# Reading the interface of a minibinder, mutation by mutation

The target was a bacterial nuclear transport factor 2 family protein, or possibly one domain of it: MTDSERQATELLQEWMAAFNARDLPRWAATFNYPSVRLASGRLIIFESAASHRPDVFERLAGIGWDHSAWDHHRVINSSDDKVHFDTRFTRYRADGSIIGAYDSIYVVTRQDGHWGVAGRSSFAP

The starting design was a minibinder of 66 residues: MTEEEAIRRFERLFGPSDPILNLIIEALKEEKSPRRRKIILRFLGWMAESGNGEAKIILEEYERSQ

The site lay mostly on the target's strands, where nonpolar side chains such as V36, L38, L43, I45, I105 and V107 were accompanied by the polar E47, K82 and H84. The binder faced this surface with its first three helices.

All structures and binding effects described here were computed, and none was measured. Each design was made from the current lead, the best sequence up to that point, and compared with it. Below, residues belong to the binder unless marked as the target's.

## Helix 3 and the helices before it

The first design carried R35->P, and predicted binding was greatly reduced. R35, in helix 3, had formed a salt bridge with the target's E47, whereas proline kept no lasting contact. Proline also lacks the backbone amide hydrogen used in helical hydrogen bonds, so it may have disturbed the helix as well as removing a charge pair.

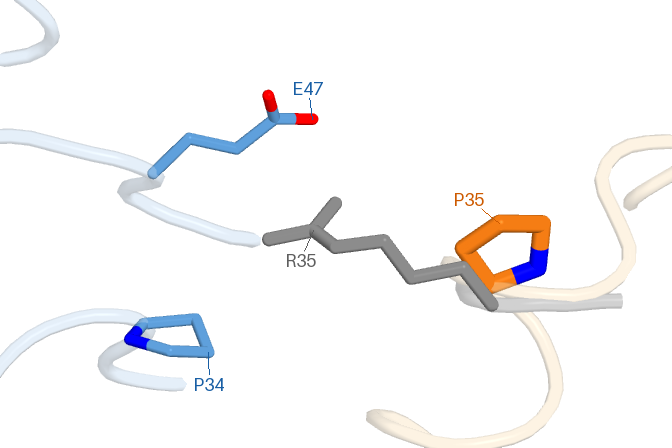
R35->P beside the target's P34 and E47, with the old side chain in gray, the new one in orange and target residues in blue. Here and below, any dashes link polar atoms that lie close in one sampled model; only those that persist from model to model count as bonds in the text.

Combining L23->V with S50->E left predicted binding about unchanged. In helix 2, valine kept leucine's contacts with the target's L38 and G41 and added the target's R42. In helix 3, glutamate preserved the hydrogen bond to the target's H84 and lay against that residue and the target's I76, while I20 lost the target's F123. The rearrangement brought no net benefit, and neither mutation was kept.

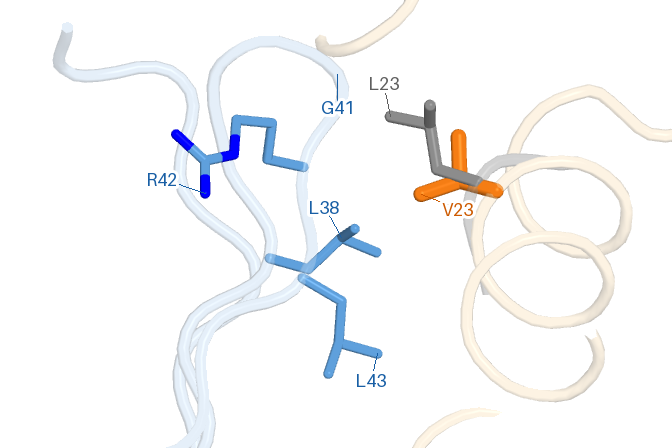
L23->V near the target's L38, G41, R42 and L43.

With I39->F, the design was far less likely to bind, by the model. I39 in helix 3 had rested against the target's P34 and I45. The mutant could not be placed reliably on the target, so its contacts were unknown, but an aromatic ring may have been too bulky for that space.

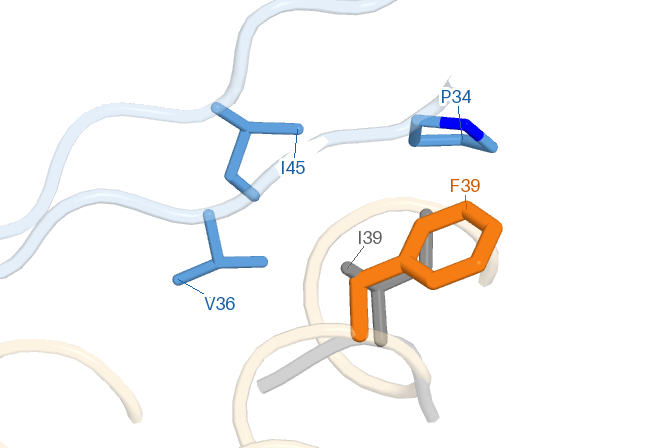
I39->F with the target's P34, V36 and I45.

Computed binding went down with R35->E. The salt bridge to the target's E47 disappeared, as expected when both partners are negative. Farther along the helix, W46 lost the target's G119, and E49 lost its hydrogen bond to the target's H84. Both replacements of R35 thus suggested that the charge pair mattered, with proline perhaps paying an extra backbone penalty.

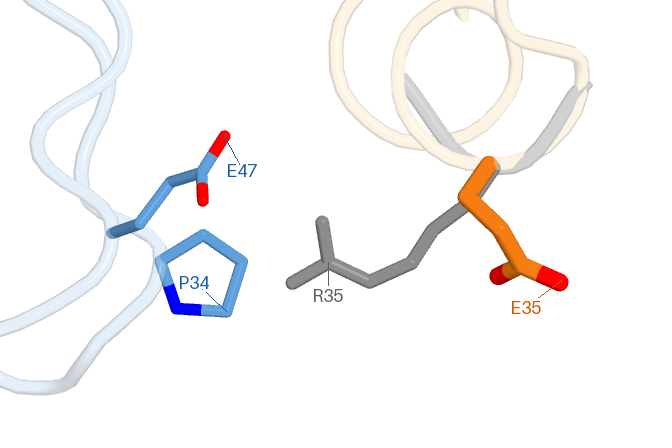
R35->E beside the target's P34 and E47.

The pair R9->H and R36->Y was predicted to diminish binding severely. R9 in helix 1 had formed a salt bridge with the target's D86, though near the like charge of the target's R74. R36 in helix 3 had lain along the target's I45 and paired with its E47. No dependable binding geometry emerged for the mutant. Losing both arginines' salt bridges was a plausible cause, but their shares could not be separated.

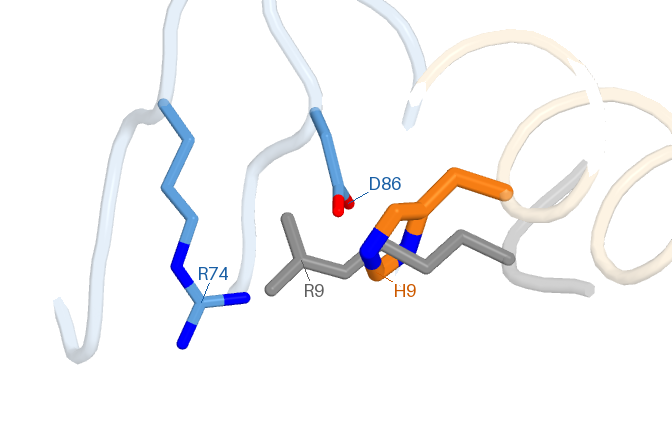
R9->H with the target's R74 and D86.

G51->K improved predicted binding, and this design became the current lead. Neither glycine nor lysine at this helix 3 position held a contact with the target. Elsewhere, M47 gained the target's I105, while I20 lost the target's F123 and L23 lost the target's L38 and G41. These shifts did not clearly explain the gain. Lysine favors helices more than glycine does, so it may have steadied the binder itself.

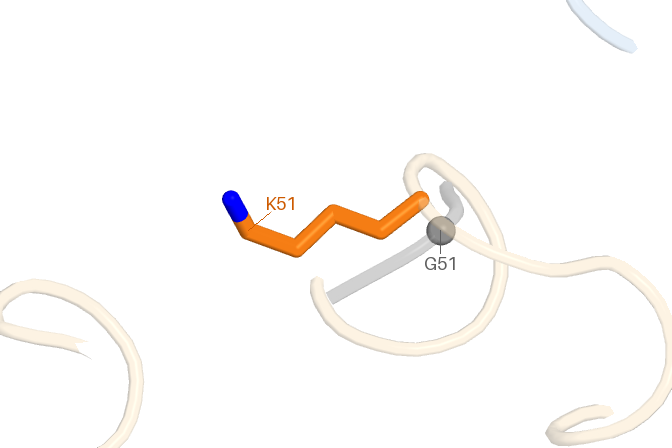
G51->K, with no target residue close enough to be drawn.

## The strand surface and its borders

When P16->K and W46->L were added to the new lead, computed binding fell sharply. Position 16, in a loop, made no persistent contact before or after. The broad ring of W46 in helix 3 had spanned the target's K82, H84, V107, T109 and A118. Leucine managed only contact with the target's K82 and a backbone hydrogen bond with its H84. The lost coverage was the likelier cause, although removing a loop proline could also have mattered.

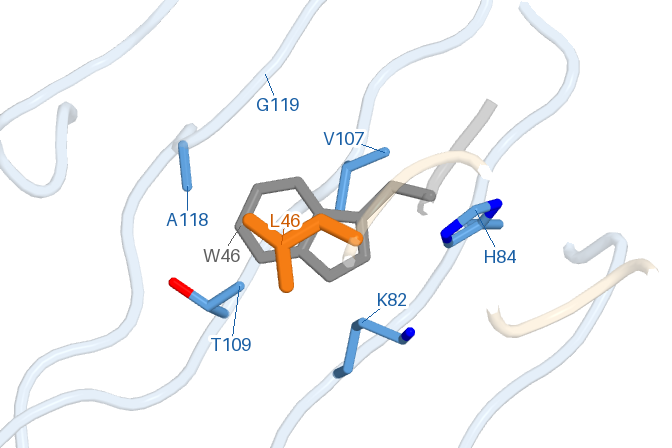
W46->L among the target's K82, H84, V107, T109, A118 and G119.

A design with I24->V and R36->V was inferior by the score. I24 in helix 2 had sat against the target's L38 and L43, but valine only grazed the latter. V36 merely brushed the target's I45 and E47 and could form no salt bridge. L23 regained the target's L38 and G41, while A27 lost the target's L43. Both mutations shortened an interface side chain, and either could have contributed.

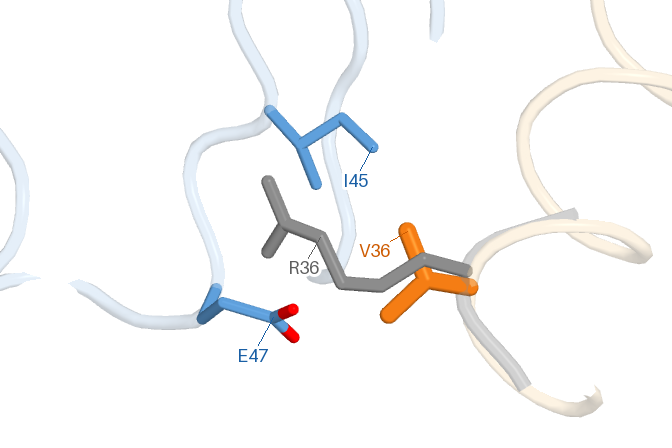
R36->V next to the target's I45 and E47.

Predicted binding was essentially unchanged by K29->R. This helix 2 position engaged the target with neither side chain, and the exchange preserved the positive charge, so the interface had little reason to respond. The current lead kept its lysine.

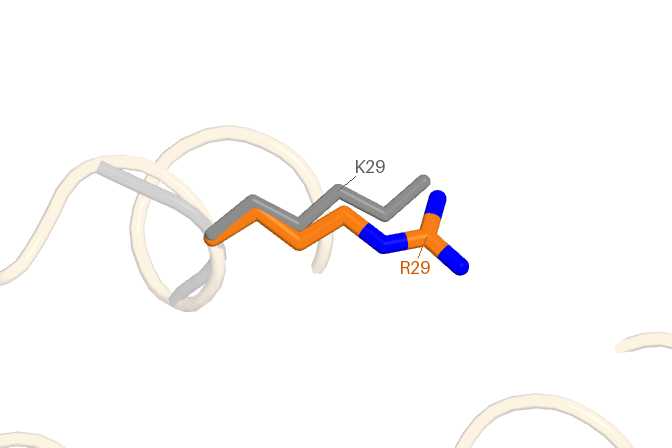
K29->R, with no target residue near enough to show.

R42->I together with G53->L also left computed binding about level. R42 in helix 3 only skimmed the target's P34 in the current lead, and isoleucine gave up that contact. L53 in helix 4 just reached the target's N77, and L23 recovered the target's G41. Such marginal contacts seemed to count for little, and the pair was not carried forward.

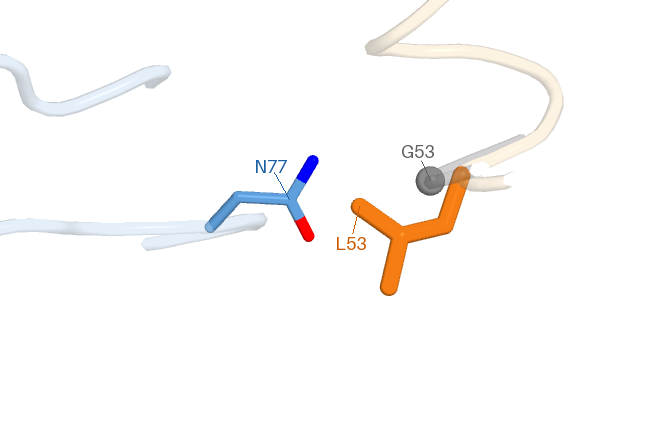
G53->L near the target's N77.

## The nonpolar face of helix 3

The I39->L design was about as likely to bind as the current lead, by the model. Leucine met the target's P34 and I45 just as isoleucine had. L23 picked up the target's L38 and G41, and F43 the target's S121, without a clear benefit. Position 39 appeared to tolerate a differently branched aliphatic side chain of the same size, but isoleucine stayed.

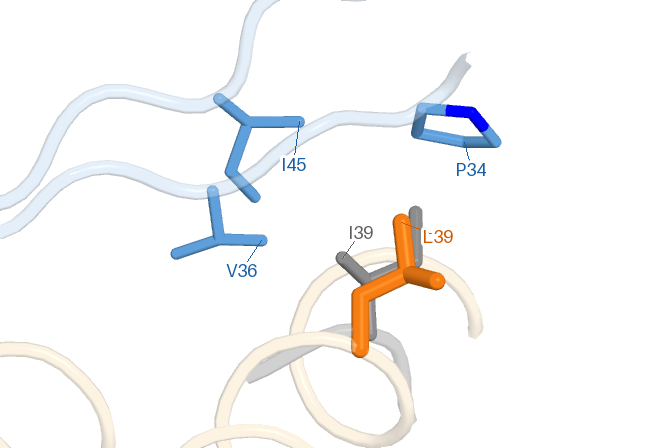
I39->L with the target's P34, V36 and I45.

Together, R12->E and M47->I were predicted to boost binding, and both joined K51 in the current lead. Position 12 in helix 1 had no stable target contact in either form. In helix 3, isoleucine retained methionine's contact with the target's I105 and added its S121, while S50 also settled against the target's I105. A more rigid, branched side chain may have fitted this patch better, though the charge reversal at position 12 could have helped indirectly.

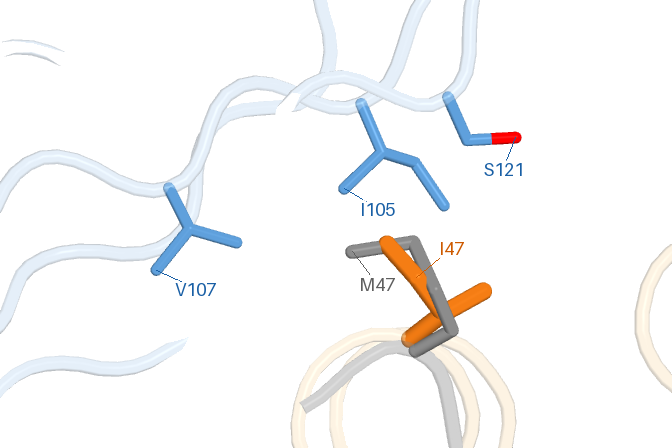
M47->I beside the target's I105, V107 and S121.

Predicted binding was drastically reduced by I24->V with F43->E. F43 in helix 3 had covered the target's V36, L38, L43, G119 and R120, and I24 had touched the target's L38. The mutant's position on the target was too uncertain to give contacts. Burying a carboxylate on a largely nonpolar surface is costly, which made position 43 the main suspect, although I24->V had also appeared in an earlier inferior design.

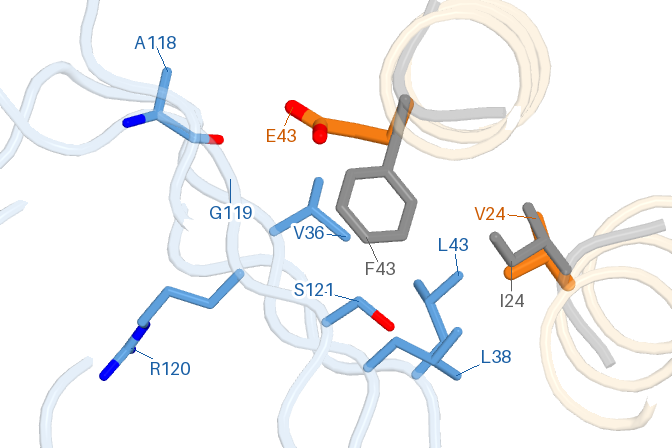
F43->E and I24->V with target residues including V36, L38, L43, G119 and R120.

## Where helices 2 and 3 meet the strands

A27->L made no appreciable difference to computed binding. Alanine in helix 2 already touched the target's L43, and leucine found no further partner. There seemed to be room for a larger side chain but no reward for it, so A27 remained.

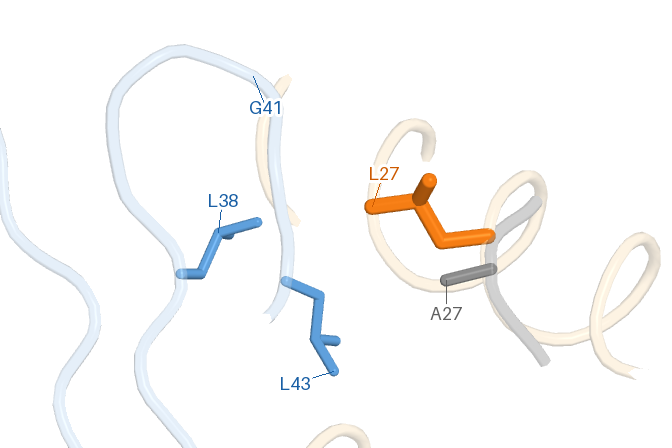
A27->L near the target's L38, G41 and L43.

The combination of I39->V and I47->M was less likely to bind, by the model. Valine still reached the target's P34 and I45, though with less nonpolar surface to offer. Restoring methionine kept the target's I105 but lost its S121. In addition, S50 left the target's I105, and E49 lost a hydrogen bond to the target's N77. This fitted a preference for isoleucine at position 47 without proving it, since position 39 had changed too.

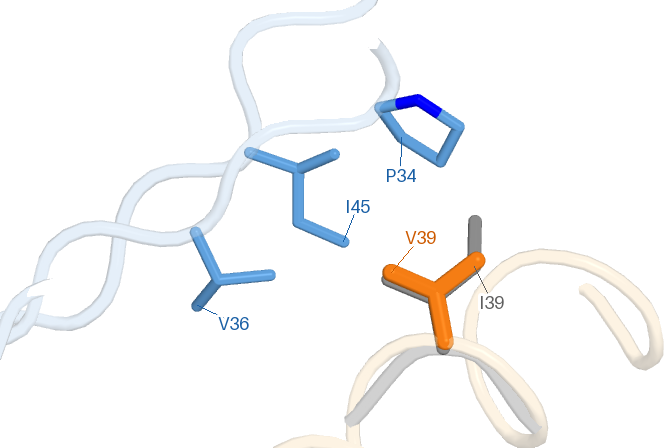
I39->V with the target's P34, V36 and I45.

With S50->T, predicted binding stayed much the same. Serine had hydrogen-bonded to the target's H84 and touched its I105, whereas threonine leaned against the target's I76 and H84 without that bond. W46 lost contact with the target's H84, and E49 its hydrogen bond to the target's N77. New packing may have offset these losses, and serine was retained.

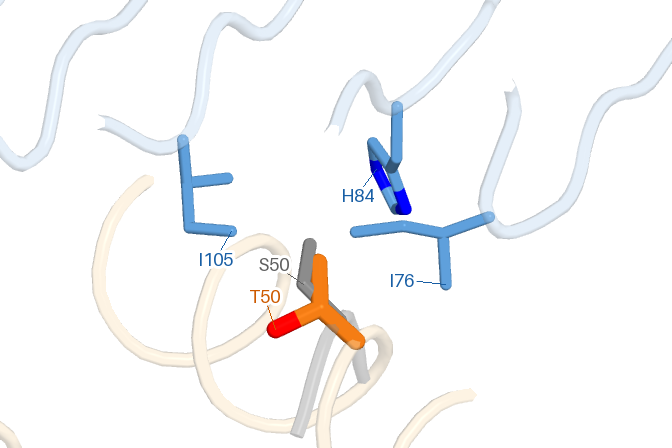
S50->T among the target's I76, H84 and I105.

Introducing I20->T and I24->L in helix 2 sent computed binding down. I20 had made light contact with the target's L38, S121 and F123, and threonine lost the last of these. L24 still met the target's L38, but F43 lost the target's L43. Either a more polar residue at position 20 or a different shape at position 24 might have loosened the nonpolar cluster.

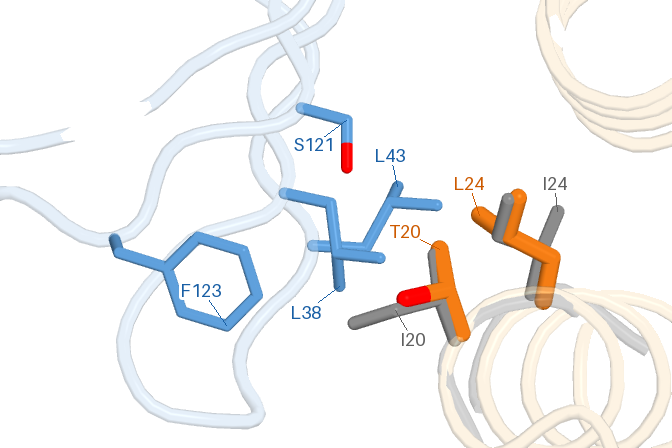
I24->L and I20->T with the target's L38, L43, S121 and F123.

The design carrying L23->E and W46->L was far inferior by the score. Glutamate kept the target's L38 but lost its G41, and placed a charge beside a nonpolar side chain. L46 reached only the target's K82 and V107, giving up its H84, T109 and A118, while E49 lost its hydrogen bond to the target's N77. W46->L had now accompanied large predicted losses with two different partners, which implicated the tryptophan even though it was never mutated alone.

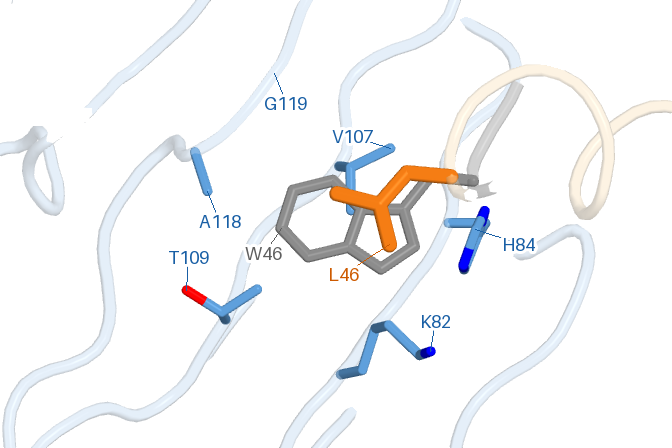
W46->L against the target's K82, H84, V107, T109, A118 and G119.

## The interface as a whole

The best design carried R12->E, M47->I and G51->K. Its predicted binding was greatly improved over the start, and its interface was modelled with confidence.

Its sequence was: MTEEEAIRRFEELFGPSDPILNLIIEALKEEKSPRRRKIILRFLGWIAESKNGEAKIILEEYERSQ

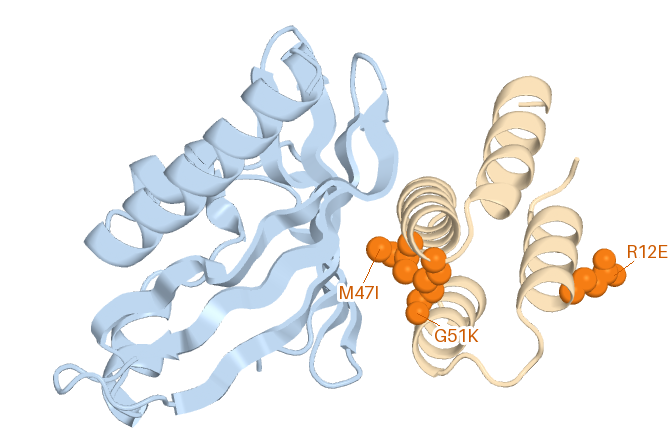
The whole final complex, with the target in pale blue, the binder in pale orange and the side chains that differ from the start as orange spheres.

The predictions favored an interface carried by helix 3. Its apparent anchors were aromatic: F43 over the target's V36, L38 and L43, and W46 across the target's K82, H84, V107, T109 and A118. Around them, the predictions favored isoleucine or leucine at position 39 and probably isoleucine at position 47, with nonpolar support from I20, L23 and I24 in helix 2.

Among polar residues, they favored arginines at positions 35 and 36, facing the target's E47, and lysine over glycine at position 51, despite its lack of direct contact. Positions 27, 29 and 50 tolerated the substitutions tried. The predictions argued against proline or a negative charge at position 35 and phenylalanine at position 39. On the evidence of paired mutations, they also argued against shrinking W46, replacing R36, or putting a charge on the nonpolar face at position 43.